Q: The target is a DUF866-domain-containing protein from Teratosphaeriaceae: MLAIAITAELNGVTDLQPEDTEQTPFYYTFKVQCTSCREVHPNWVSVSRFETNEQSGSRGDANFVWRCKNCKREHSANITDIPKAYPQQSPAKAKNILTLDCRGLEFVEFKADGAWKARGVESGTKFADIDLTEGEWFDYDEKAGEEVSIKDVKWEIRRA

The starting binder is a nanobody, numbered sequentially along its chain: QVQLVESGGGVVQPGRSLRLSCAASGFTFSYRVMGWYRQAPGKQRELVASISSYGSNTNYADSVKGRFTISRDNSKNTMYLQMNSLKPEDTAVYYCARGKYQGYLSLSSVKYWGQGTQVTVSS

A: All structures and binding outcomes here are computational predictions, and none has been measured.

Q: Taking the starting binder as the reference, could Tyr101Asn weaken the interaction?

A: Yes, it likely weakens it greatly. Tyr101, in CDR3, lies against target Phe138, Asp139, Tyr140 and Glu147, and hydrogen-bonds to that glutamate. The variant has no reliable pose, perhaps because a small amide cannot cover the same surface.

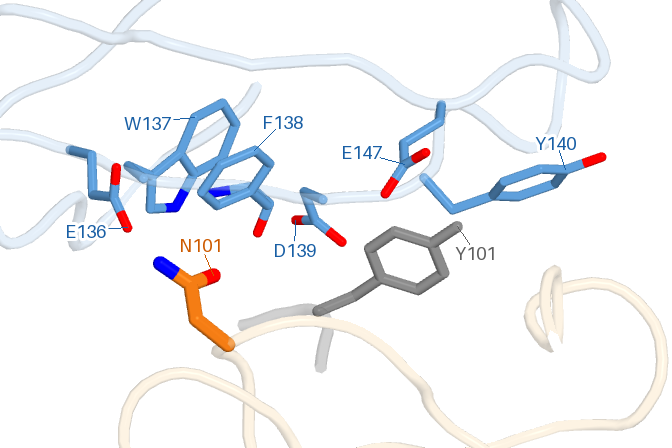
Tyr101Asn is shown with the old side chain gray, the new one orange, and target residues including Phe138, Tyr140 and Glu147 blue. Only one of the repeated predictions is pictured each time, with dashes for its possible hydrogen bonds; the text goes by what most predictions agree on, which may be fewer bonds.

Q: Does Phe27Tyr make the binder less effective?

A: No, it is predicted to be about equally effective, so the reference stays. Neither ring at this CDR1 position steadily touches the target. Elsewhere, binder Tyr54 and Ser56 gain hydrogen bonds to target Asp131 and Asp129 respectively, while binder Tyr31 loses contact with Asp131.

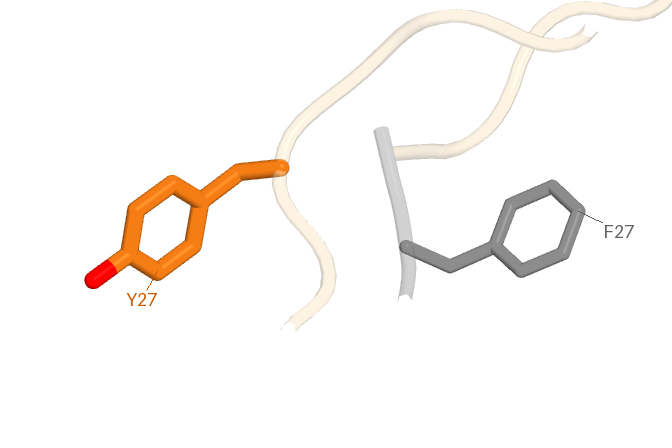
Phe27Tyr is shown with the old binder overlaid on the new pose and no target residue nearby.

Q: True or false: the Tyr101Thr variant binds less tightly than the reference.

A: True, predicted binding is far weaker, and the binder cannot be placed with confidence. Threonine keeps a hydroxyl but probably lacks the reach to span target Phe138 and Glu147.

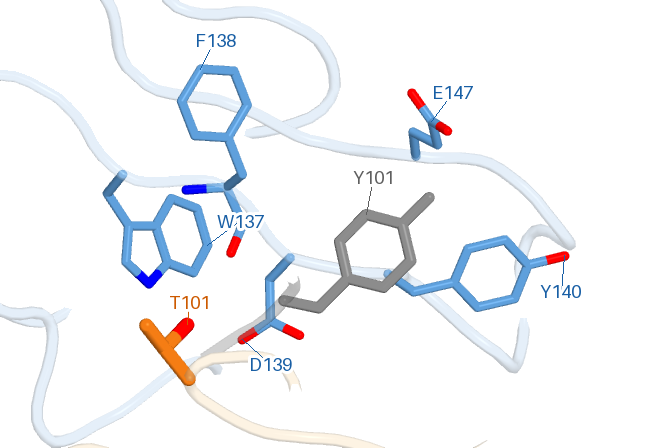
Tyr101Thr is overlaid on the reference pose beside target Phe138, Tyr140 and Glu147.

Q: Could Tyr54Arg weaken the interaction?

A: Yes, it likely does. Tyr54, in CDR2, rests against target Asp129. Arginine might seem a natural partner for that acid, but the pose becomes uncertain, leaving no contacts to explain the loss.

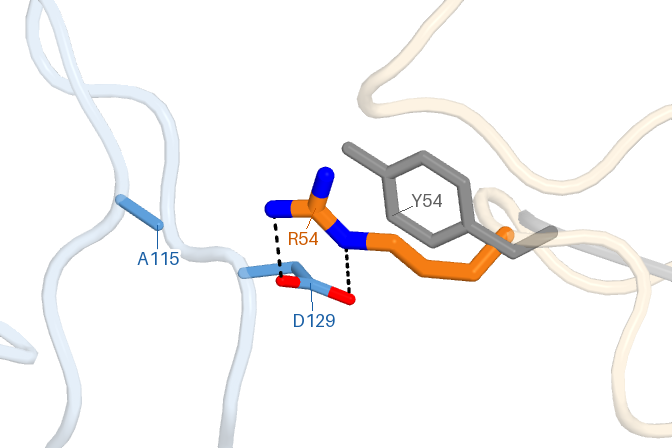
Tyr54Arg appears near target Ala115 and Asp129.

Q: Does Tyr101Val render the binder less effective?

A: Yes, far less effective in the prediction, with no dependable pose. Valine is hydrophobic but short and branched, suggesting that hydrophobicity alone cannot replace a broad ring against target Phe138.

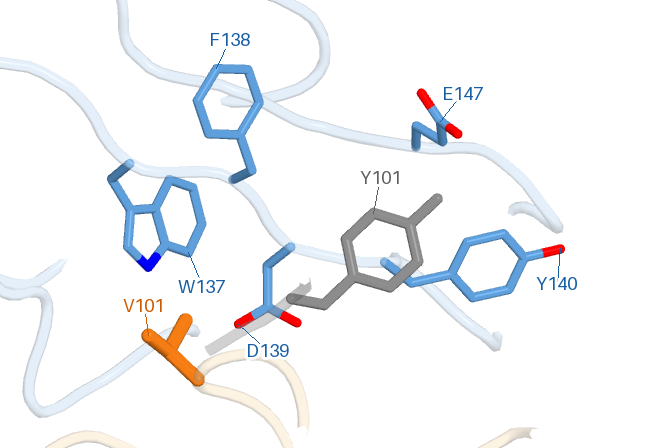
Tyr101Val is superimposed on the reference pose near target Phe138, Tyr140 and Glu147.

Q: True or false: Gln102Arg loosens binding.

A: True, the predicted loss is large. Gln102, in CDR3, hydrogen-bonds to target Trp137 and the backbone of Asp129 and Asp131, lies against Trp137, and pairs its own backbone with that of target Phe138. Arginine yields no settled pose; it may be too long, and its side chain cannot accept hydrogen bonds as glutamine's does.

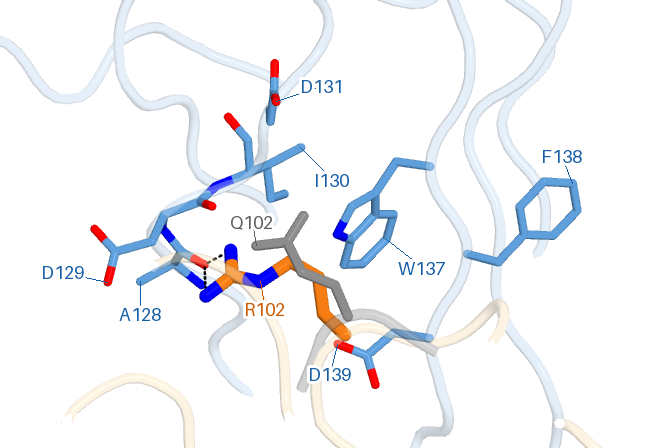
Gln102Arg is shown among target Asp129, Asp131, Trp137 and Phe138.

Q: Could Phe29Asn/Tyr31Arg/Tyr104Arg weaken the interaction?

A: Yes, it likely weakens it. In the reference's CDR1, Phe29 makes no steady contact, while Tyr31 touches target Asp129 and Asp131 and hydrogen-bonds to the Gly114 backbone. Tyr104, in CDR3, lies against target Tyr140 and Glu142. The variant's pose is unreliable, and no single substitution can be blamed.

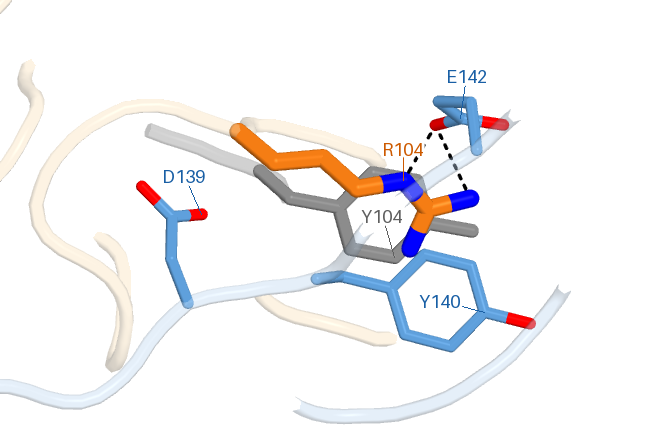
Tyr104Arg appears beside target Asp139, Tyr140 and Glu142.

Q: Does Tyr104Gly make the binder less effective?

A: Yes, predicted binding is much poorer, with no trustworthy pose. Glycine removes the side chain that meets target Tyr140 and Glu142 and adds flexibility, which this reference apparently cannot afford.

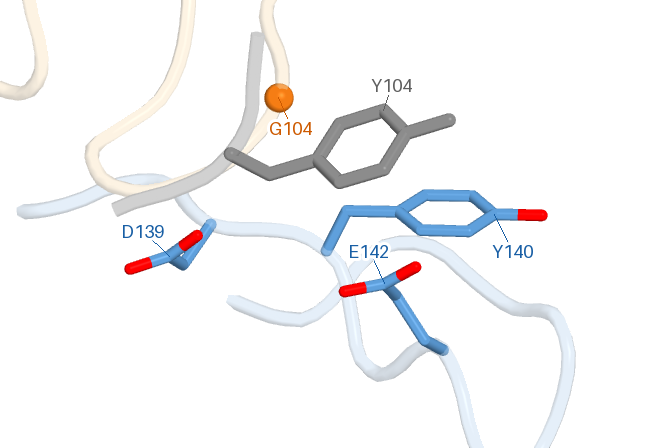
Tyr104Gly is overlaid on the reference pose by target Asp139, Tyr140 and Glu142.

Q: True or false: the Lys100Asp variant binds less tightly than the reference.

A: True, it is expected to bind far less tightly. Lys100, in CDR3, forms a salt bridge with target Glu147. Aspartate leaves the pose unresolved, plausibly because it turns attraction into repulsion.

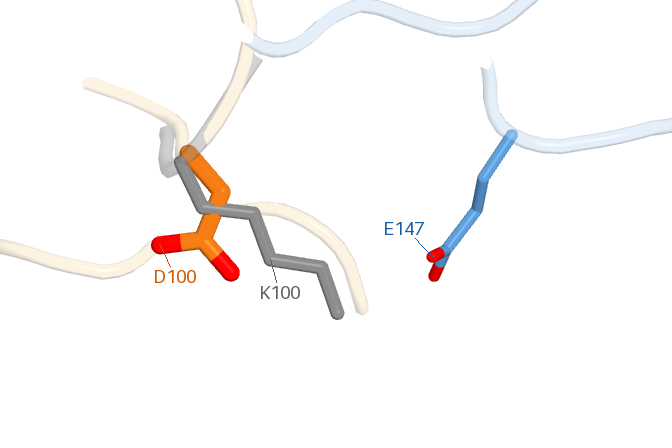
Lys100Asp is superimposed on the reference pose next to target Glu147.

Q: Could Tyr54Ser weaken the interaction?

A: Unlikely; it should stay similar, and the reference is unchanged. Serine gives up the contact with target Asp129, while binder Tyr31 gains contacts with target Gly114 and Ala115. The ring at position 54 thus seems dispensable, although arginine is a poor replacement.

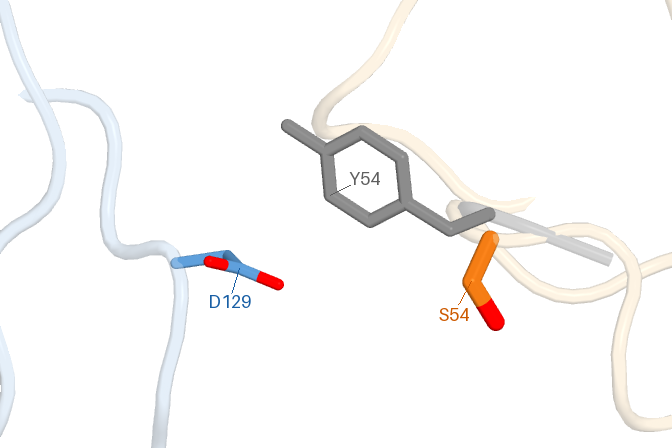
Tyr54Ser is shown near target Asp129.

Q: Does Thr28Lys/Tyr54Ser/Tyr104Arg render the binder less effective?

A: No, it is predicted to be more effective and becomes the reference. In CDR1, Lys28 trades threonine's hydrogen bond to target Asp131 for a salt bridge with Asp113, and lies against Asp131 and Thr133. Ser54 makes no steady contact. Arg104 loses a backbone hydrogen bond to target Asp139 but still meets Tyr140 and forms a salt bridge with Glu142.

Binder Arg98 and Lys111 also gain salt bridges with target Glu134 and Glu136 respectively, Lys100 reaches target Phe138, and Tyr101 loses touch with target Tyr140. Added positive charge plausibly suits this acidic surface, though the gain belongs to the combination.

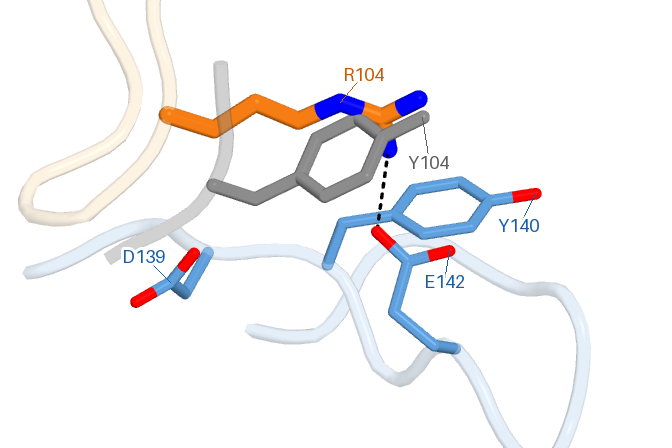
Tyr104Arg is drawn with target Asp139, Tyr140 and Glu142.

Q: True or false: adding Gly103Ser loosens binding.

A: False; predicted binding tightens, and this variant becomes the reference. The CDR3 backbone here keeps its hydrogen bond to target Asp139, and serine's small hydroxyl adds another to the same residue, which probably explains the gain.

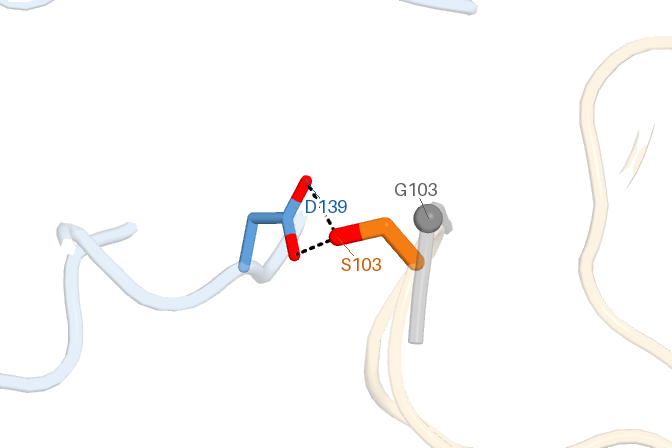
Gly103Ser appears beside target Asp139.

Q: Could Arg104Gly weaken the interaction?

A: Unlikely; it should stay similar, so the reference keeps arginine. Contacts with target Tyr140 and Glu142 vanish, while binder Gln102 gains a hydrogen bond to the target's Ala128 backbone. Glycine here is very costly in the starting binder, so the contacts acquired since may make this position less critical.

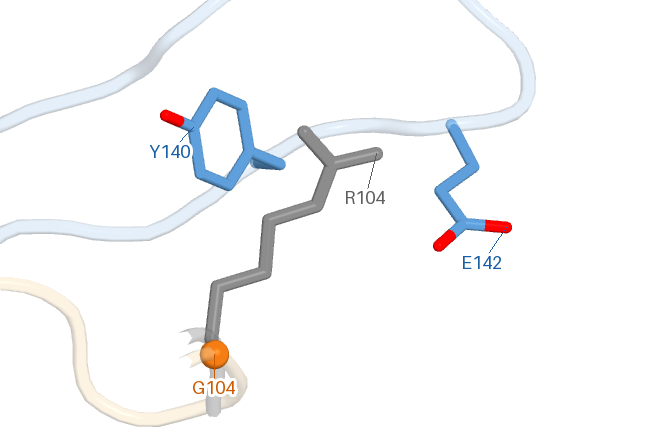
Arg104Gly is shown with target Tyr140 and Glu142.

Q: Does Lys28Arg/Ser103Lys/Lys111Phe make the binder less effective?

A: No, computed binding is about equal, and the reference stands. Arg28 moves its salt bridge from target Asp113 to Asp131. Lys103 exchanges hydrogen bonds to target Asp139 for a bond to the Ala128 backbone and a salt bridge with Asp129. Phe111, in CDR3, loses the bridge to target Glu136, while binder Arg32 and Arg104 gain bridges to target Glu134 and Asp139. Gains and losses may cancel.

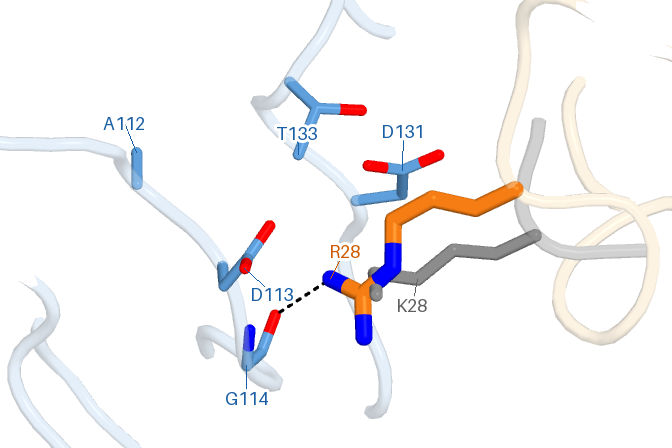
Lys28Arg appears among target Asp113, Gly114, Asp131 and Thr133.

Q: True or false: the Lys100Phe variant binds less tightly than the reference.

A: True, according to the prediction. Both side chains rest on target Phe138, and binder Lys28 gains contact with target Thr133, so the contacts do not explain the decline. Losing positive charge near target Glu147 is one possibility.

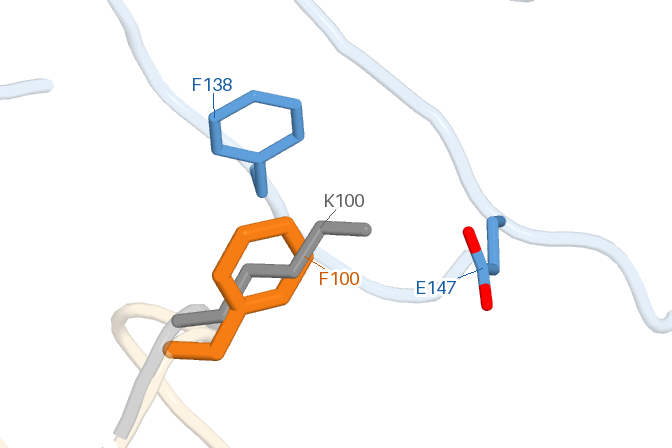
Lys100Phe is drawn beside target Phe138 and Glu147.

Q: Could Gly26Glu/Arg98Lys/Tyr101Lys weaken the interaction?

A: Yes, it likely weakens it severely, and no clear pose emerges. In the reference, Gly26 of CDR1 grazes target Glu134, with which Arg98 of CDR3 forms a salt bridge, so a new acid may be repelled. Removing the Tyr101 ring from target Phe138 is also suspect, but these effects cannot be separated.

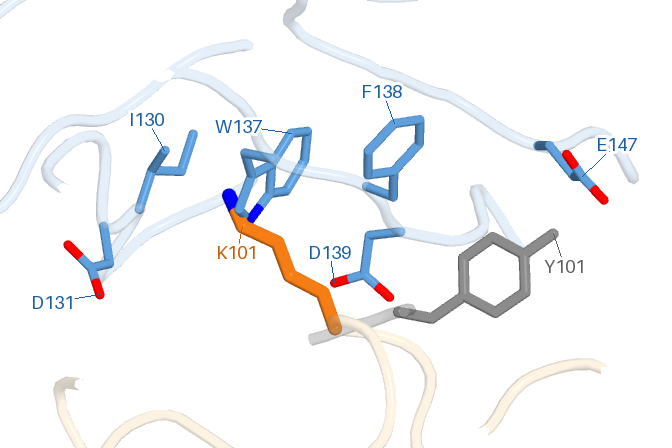
Tyr101Lys is overlaid on the reference pose near target Phe138, Asp139 and Glu147.

Q: Does Leu105Ile render the binder less effective?

A: No, it is predicted to be more effective and becomes the reference. Neither side chain at this CDR3 position steadily touches the target, but binder Gln102 gains a hydrogen bond to the target's Ala128 backbone. Isoleucine branches closer to the main chain and may help indirectly by shaping the loop.

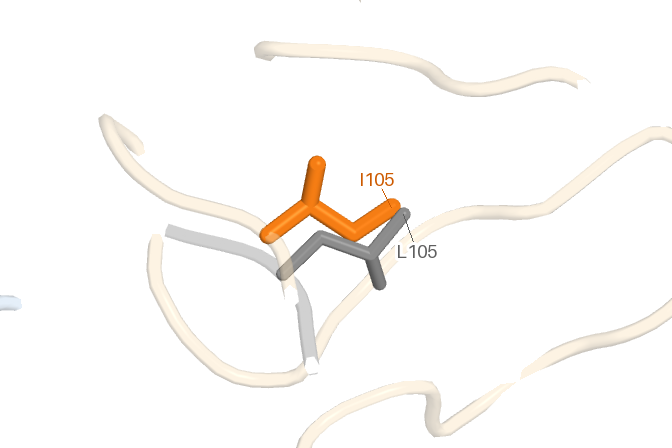
Leu105Ile is shown with no target residue close enough to draw.

Q: True or false: Arg98Asn/Tyr101His/Arg104Val loosens binding.

A: True, modelled binding is far weaker, without a credible pose. The variant removes the arginines that pair with target Glu134 and Glu142, and shrinks the ring that meets target Phe138. Any of these could contribute.

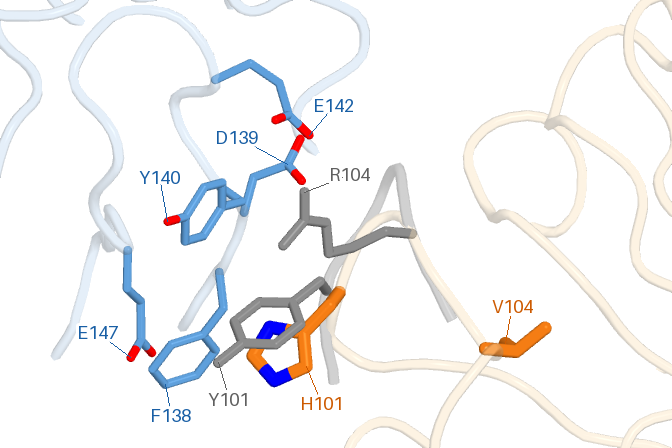
Tyr101His and Arg104Val are overlaid on the reference pose near target Phe138, Tyr140, Glu142 and Glu147.

Q: Which design comes out best overall?

A: The one carrying Thr28Lys/Tyr54Ser/Gly103Ser/Tyr104Arg/Leu105Ile, which has a confidently modelled interface and is predicted to bind far better than the start: QVQLVESGGGVVQPGRSLRLSCAASGFKFSYRVMGWYRQAPGKQRELVASISSSGSNTNYADSVKGRFTISRDNSKNTMYLQMNSLKPEDTAVYYCARGKYQSRISLSSVKYWGQGTQVTVSS

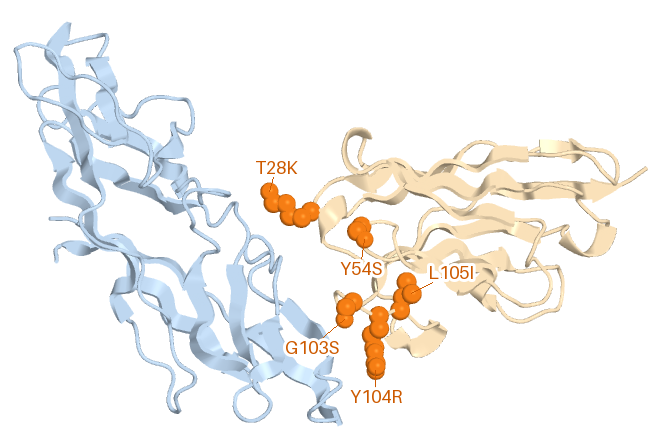
The final complex shows the target in pale blue and the binder in pale orange, with side chains that differ from the start as orange spheres.

Q: What does this target want from a binder?

A: The predictions favor a CDR3 fitted against the target strand from Trp137 to Tyr140. That means a positive Lys100 near target Glu147, the broad Tyr101 ring on target Phe138, the Gln102 amide by target Trp137, and a small Ser103 hydroxyl for target Asp139. Isoleucine is preferred over leucine at binder position 105.

Around that core, they favor positive side chains facing acids: binder Lys28, Arg98, Arg104 and Lys111 pair with target Asp113, Glu134, Glu142 and Glu136 respectively, although the Arg104 side chain appears dispensable in an improved interface. Binder Tyr31 adds contact with target Asp129 and Asp131.

They disfavor replacing Tyr101, putting aspartate or phenylalanine at position 100, and adding positive charge indiscriminately: arginine at binder position 54 or 102 lowers predicted binding despite the acids nearby.